# Side-chain replacements in a nanobody against UPF0125 protein ACG97_02775

The nanobody covered an exposed β-strand of its target, the loop that follows it and the side of a neighbouring helix. The target was UPF0125 protein ACG97_02775, from Pseudomonadota.

Target sequence: MTDRLQLEVAYARPERQLIVKLSLPAGTTAREAVLQSGIASEFADIDPAQLKLGIFGKAVPAEHVLRDRDRVEIYRPLQADPKEVRRRRAEAGKAE

Starting nanobody: QVQLVESGGGVVQPGRSLRLSCAASGSISSIIVMGWYRQAPGKQRELVASIISSTGSTNYADSVKGRFTISRDNSKNTMYLQMNSLKPEDTAVYYCYALKIIGYTPNERVAEMYWGQGTQVTVSS

Residues are numbered sequentially along each chain, not by an antibody scheme. All structures and binding changes came from a model's predictions for each mutant, not from measurement.

In the starting design, which served as the first lead, CDR3 paired its backbone with target Gln17, Ile19 and Lys21. The framework lay against target Leu24, Pro25 and Gln36.

1. A111Y+E112A changed two CDR3 residues: Ala111 had made backbone hydrogen bonds with target Ile19 and Lys21 and touched Val20, while Glu112 had rested on target Lys21. The mutant was predicted to bind much more weakly. It could not be placed reliably on the target. Tyrosine may have been too bulky for the paired strands, but the two replacements were not tested separately.

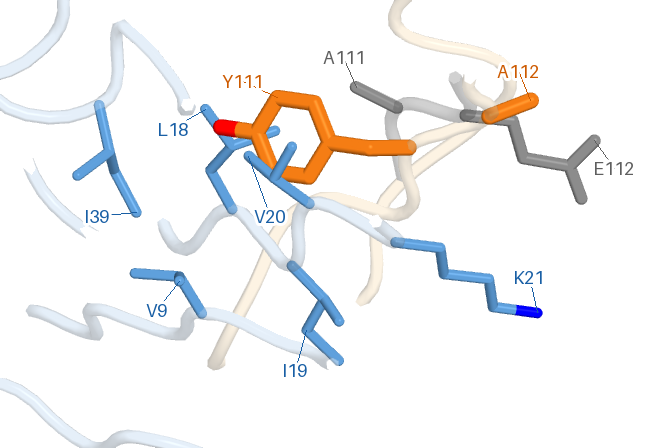
A111Y+E112A laid onto the earlier pose, with old side chains gray, new ones orange and target residues, including Ile19, Val20 and Lys21, blue. Throughout, dashed lines are the polar contacts of just the one model drawn; the text counts only contacts that most of the models share.

2. R109I replaced a CDR3 arginine that had formed a salt bridge with target Glu42 and backbone bonds with Gln17 and Ile19, close to the like charge of Arg16. Predicted binding was much weaker, and no dependable pose emerged. Losing the salt bridge probably cost more than was gained by relieving the repulsion.

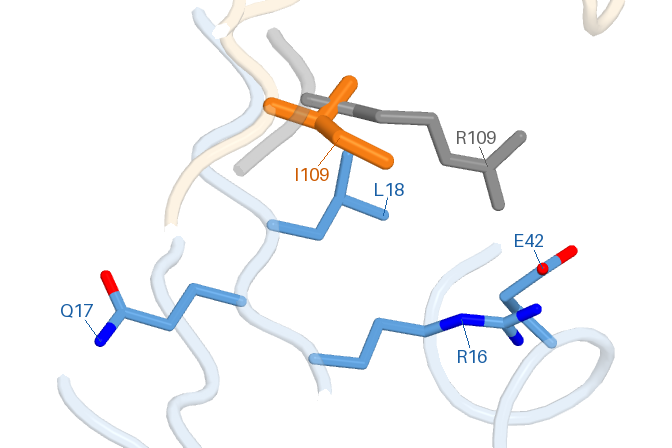
R109I beside target Arg16, Gln17, Leu18 and Glu42.

3. N107L altered a CDR3 residue whose backbone had paired with target Gln17. This mutant was predicted to bind more weakly than the starting design. Leucine kept the backbone bond and added contact with target Glu15, so the contacts did not explain the loss.

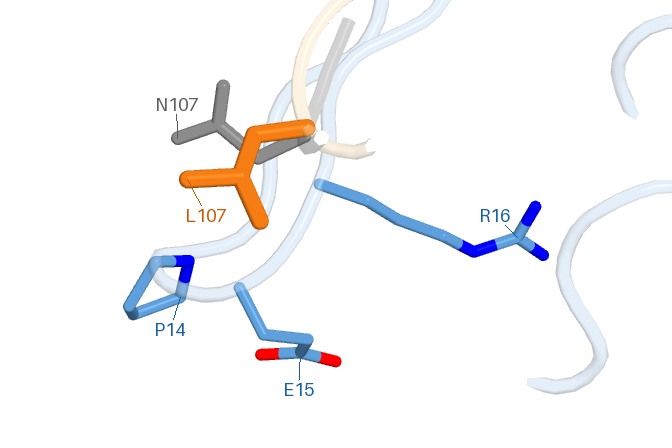
N107L near target Pro14, Glu15 and Arg16.

4. V33T put a hydroxyl on a CDR1 side chain that had only grazed target Gln36, Ser37 and Gly38. The mutant was predicted to bind more tightly and became the current lead. Thr33 lay against target Gln36 and hydrogen-bonded to its backbone, probably adding a polar anchor without extra bulk. The pose also shifted: binder Ile32, Leu47 and Asn59 reached target Ser37, Glu32 and Leu35, respectively. Binder Tyr37 left target Leu24, and binder Leu99 left target Val20 and Leu22.

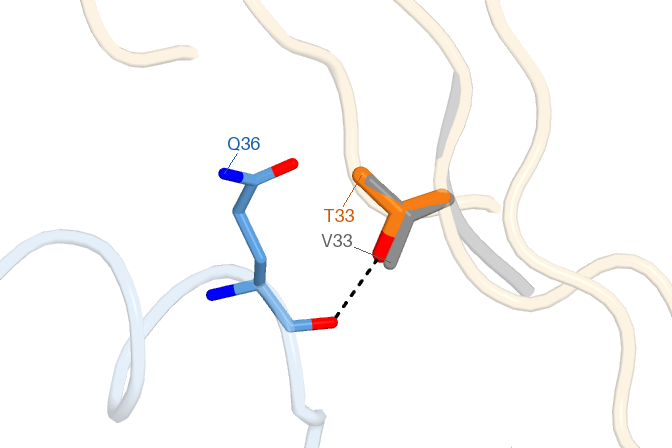
V33T at target Gln36, with the old binder laid onto the new pose.

5. E108W replaced a CDR3 glutamate that, in the current lead, lay against target Lys21 and formed a salt bridge with it. The prediction was for much weaker binding. The nanobody adopted a different pose, with tryptophan against target Ala10 to Ala12 and Gln17 to Ile19. This broad contact apparently could not make up for the lost charge pair and the altered arrangement.

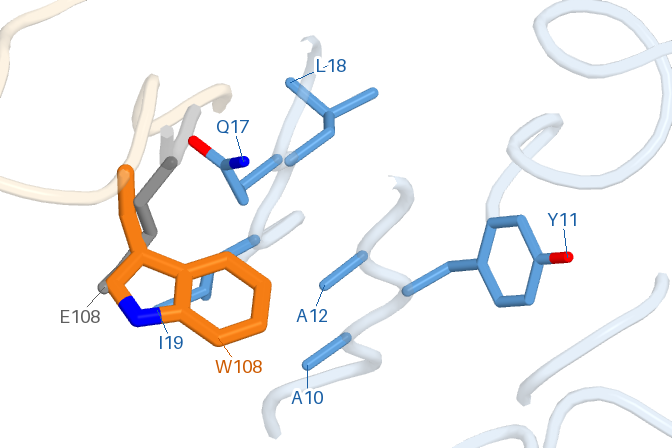
E108W with target Ala10 to Ala12 and Gln17 to Ile19, the old binder laid onto the new pose.

6. M113Q exchanged a CDR3 methionine resting on target Pro25 for a neutral amide. Compared with the current lead, it was predicted to bind much more weakly. The binder sat differently, and glutamine merely brushed target Lys21, Leu22, Ser23 and Gln36. It seemed to give up a nonpolar contact without finding a polar partner in return.

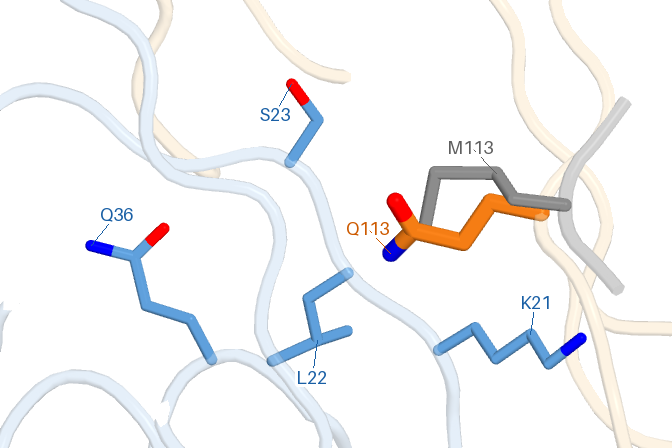
M113Q near target Lys21, Leu22, Ser23 and Gln36, with the old binder laid onto the new pose.

7. A111V enlarged the CDR3 alanine whose backbone was paired with target Lys21. Tighter binding was predicted, and the replacement joined V33T in the current lead. Valine preserved the pairing and reached target Leu22, while binder Asn107 gained a hydrogen bond to the backbone of target Gln17. A small branched side chain likely suited this spot because it favors strand geometry and adds modest nonpolar contact.

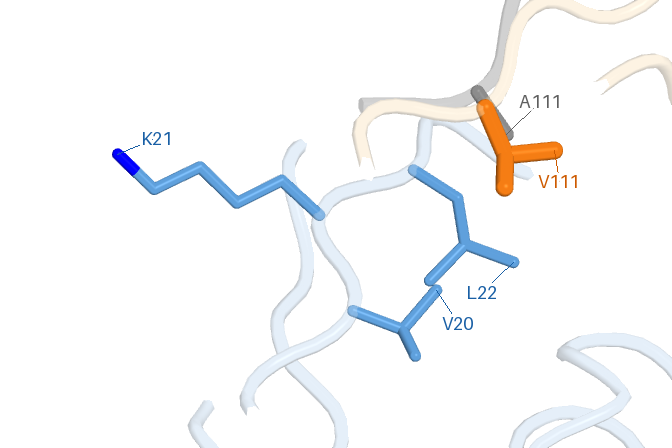
A111V alongside target Val20, Lys21 and Leu22.

8. E108T put a short, neutral side chain in place of the glutamate bridged to target Lys21. The mutant was predicted to bind much more weakly. Threonine touched target Gln17 and Ile19 in a different pose. Since a large and a small neutral residue had both moved the binder, the salt bridge probably helped to hold CDR3 in register.

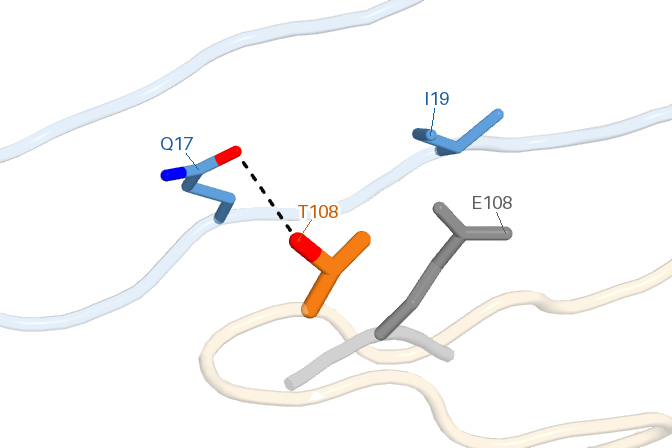
E108T with target Gln17 and Ile19, the old binder laid onto the new pose.

9. L99I moved the branch point of a CDR3 side chain that had touched target Leu24 and Gln36. Binding was predicted to be weaker. Isoleucine kept only the Gln36 contact, and binder Thr33 lost its hydrogen bond, although binder Val110 gained contact with target Lys21. Leucine's shape may have been better at spanning the gap between strand and helix.

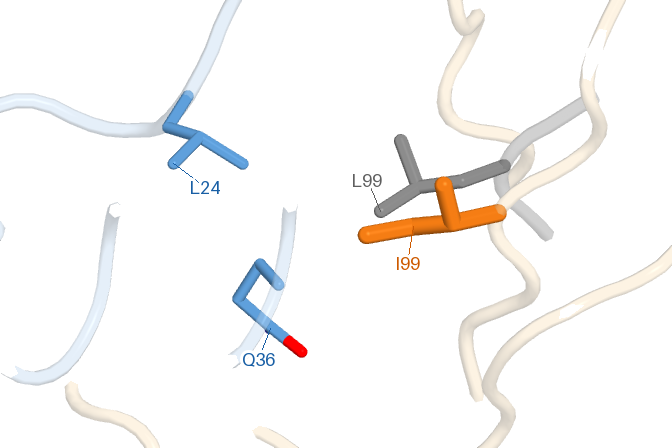
L99I beside target Leu24 and Gln36.

10. N59M+M113D changed CDR2 Asn59, which had touched target Leu35, and CDR3 Met113, which had lain on target Leu24 and Pro25. The pair was predicted to bind more tightly, and both replacements entered the current lead. Met59 stayed on target Leu35, while Asp113 formed a salt bridge with target Arg4. A more hydrophobic partner for the leucine, a charge pair that glutamine could not offer, or both may have helped.

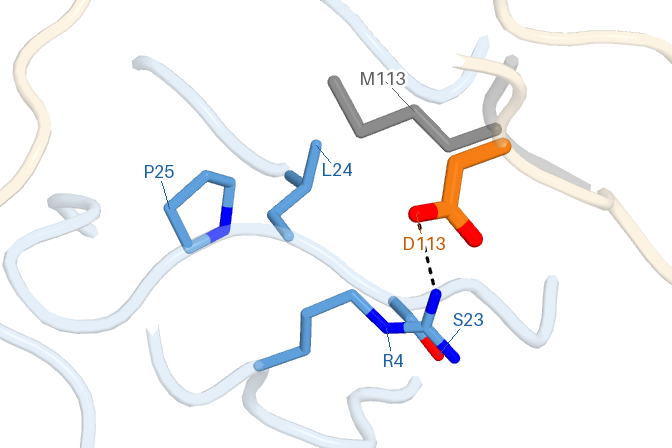
M113D with target Arg4, Ser23, Leu24 and Pro25.

11. Y97A removed the ring at the base of CDR3 that had pressed against target Gln36 and hydrogen-bonded to it. The alanine mutant was predicted to bind more weakly. Ala97 made no consistent contact, and binder Ile32 and Gln44 lost touch with target Ser37 and Ala26, respectively. Binder Ser50 picked up a hydrogen bond to target Gln36, which apparently did not compensate for the tyrosine.

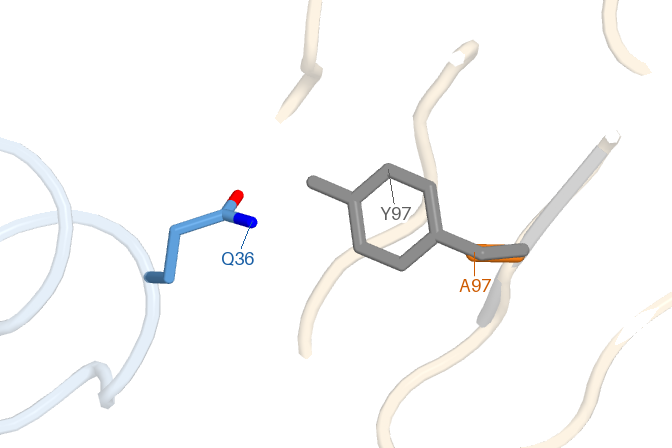
Y97A beside target Gln36.

12. S50Q lengthened a CDR2 serine that had been just within reach of target Gln36. Much weaker binding was predicted, with no reliable placement of the nanobody. The longer side chain may have crowded a target residue already surrounded by binder Thr33, Tyr97 and Leu99.

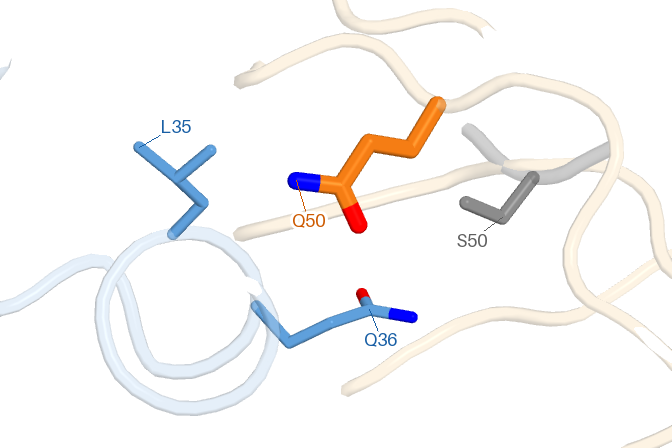
S50Q near target Leu35 and Gln36.

13. L99M offered a flexible, unbranched side chain where leucine had touched target Leu24 and Gln36. It was predicted to bind more weakly than the current lead. Methionine retained only the Gln36 contact. Binder Leu47 also reached that glutamine, but binder Ile32 and Gln44 lost their contacts. Both substitutes for leucine had let go of target Leu24, suggesting that shape mattered as well as hydrophobicity.

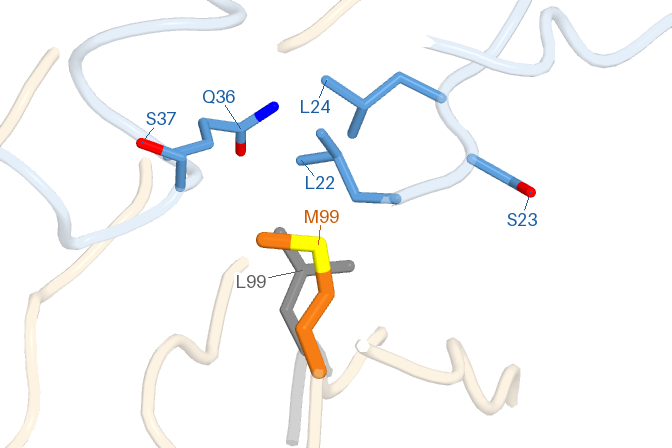
L99M among target Leu22, Ser23, Leu24, Gln36 and Ser37.

14. T33I replaced the CDR1 threonine that had rested on target Gln36 and bonded to its backbone. The mutant was predicted to bind much more weakly, and its pose was uncertain. Isoleucine lacks the hydroxyl, but so did the original valine, which had docked. Extra bulk therefore probably compounded the loss of the hydrogen bond.

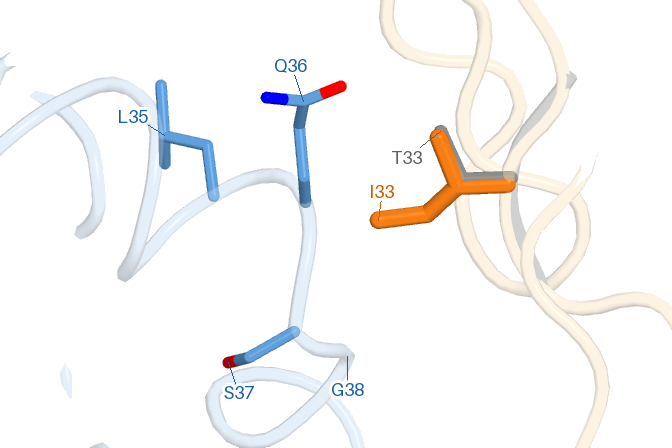
T33I laid onto the earlier pose, near target Leu35, Gln36, Ser37 and Gly38.

15. E108D kept the negative charge that had paired with target Lys21 and shortened the side chain by one carbon. Predicted binding became much weaker. No trustworthy pose was available to show why. With the tryptophan and threonine results, this suggested that the position needed glutamate's reach as well as its charge.

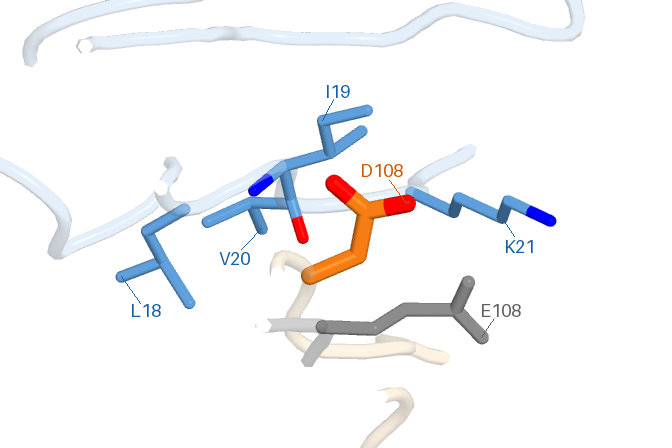
E108D laid onto the earlier pose, along target Leu18 to Lys21.

16. I32V trimmed a CDR1 isoleucine that had touched target Ser37. The mutant was predicted to bind about as tightly as the current lead, which was retained. Valine only skimmed target Gln36 and Ser37, implying that the isoleucine contact had contributed little.

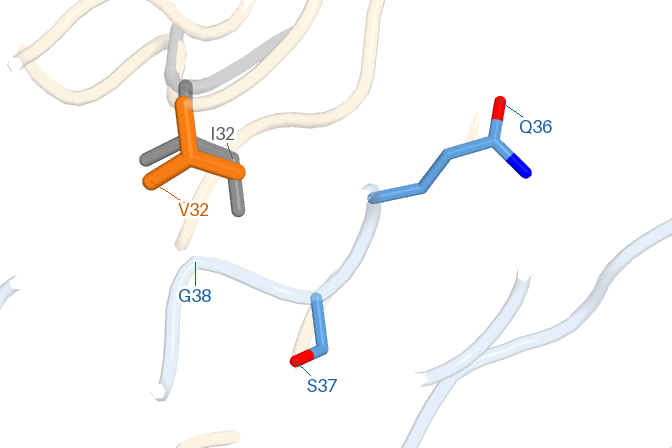
I32V near target Gln36, Ser37 and Gly38.

17. M59N+D113I restored asparagine where Met59 had touched target Leu35 and put isoleucine where Asp113 had paired with target Arg4. This mutant was predicted to bind much more weakly and had no well-defined pose. Because earlier leads had docked with Asn59, isoleucine was the likelier cause, although the two replacements were made together.

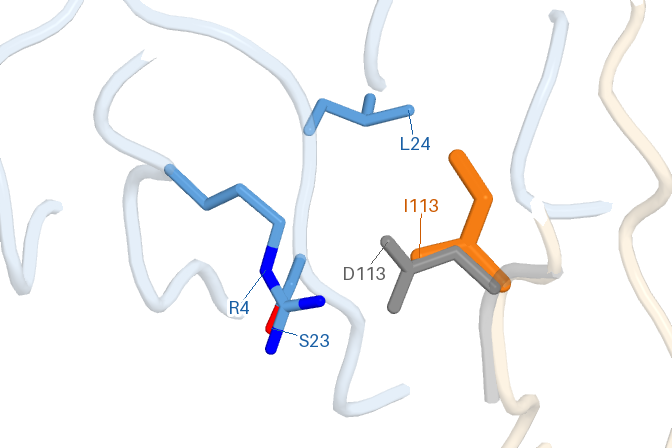
D113I laid onto the earlier pose, near target Arg4, Ser23 and Leu24.

The best design was mutant 10, which carried V33T+N59M+A111V+M113D. It was predicted to bind much more tightly than the starting nanobody, and its interface was modelled with confidence.

Final nanobody: QVQLVESGGGVVQPGRSLRLSCAASGSISSIITMGWYRQAPGKQRELVASIISSTGSTMYADSVKGRFTISRDNSKNTMYLQMNSLKPEDTAVYYCYALKIIGYTPNERVVEDYWGQGTQVTVSS

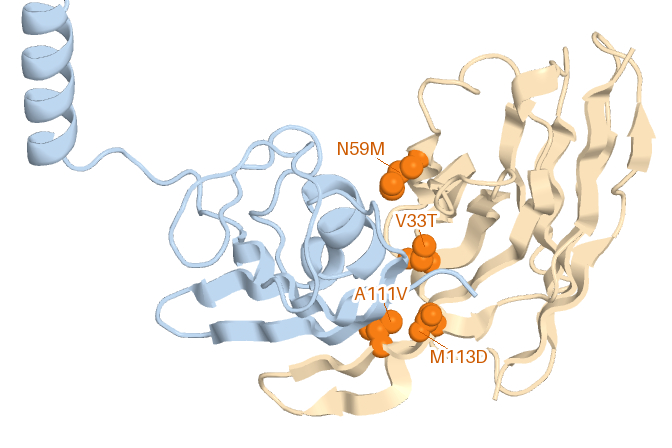
The final complex, with the target pale blue, the binder pale orange and side chains that differ from the start as orange spheres.

Along the target's strand, the predictions favored CDR3 backbone pairing with Ile19 and Lys21, and a compact valine at binder position 111 against target Leu22. They also favored complementary charges around that pairing: binder Glu108 with target Lys21, binder Arg109 with target Glu42, and binder Asp113 with target Arg4. Asp113 was only tested together with Met59, which lay on target Leu35, so the two are best kept as a pair.

On the helix, the favored contacts centred on target Gln36. The binder did best with a small hydroxyl side chain at 33, tyrosine at 97, a small serine at 50 and leucine at 99, which also reached target Leu24. Position 32 tolerated trimming to valine. The predictions argued against extra bulk at 33 or 50, leucine at 107, glutamine or isoleucine at 113, A111Y+E112A, and removing or shortening the side chains that formed the salt bridges.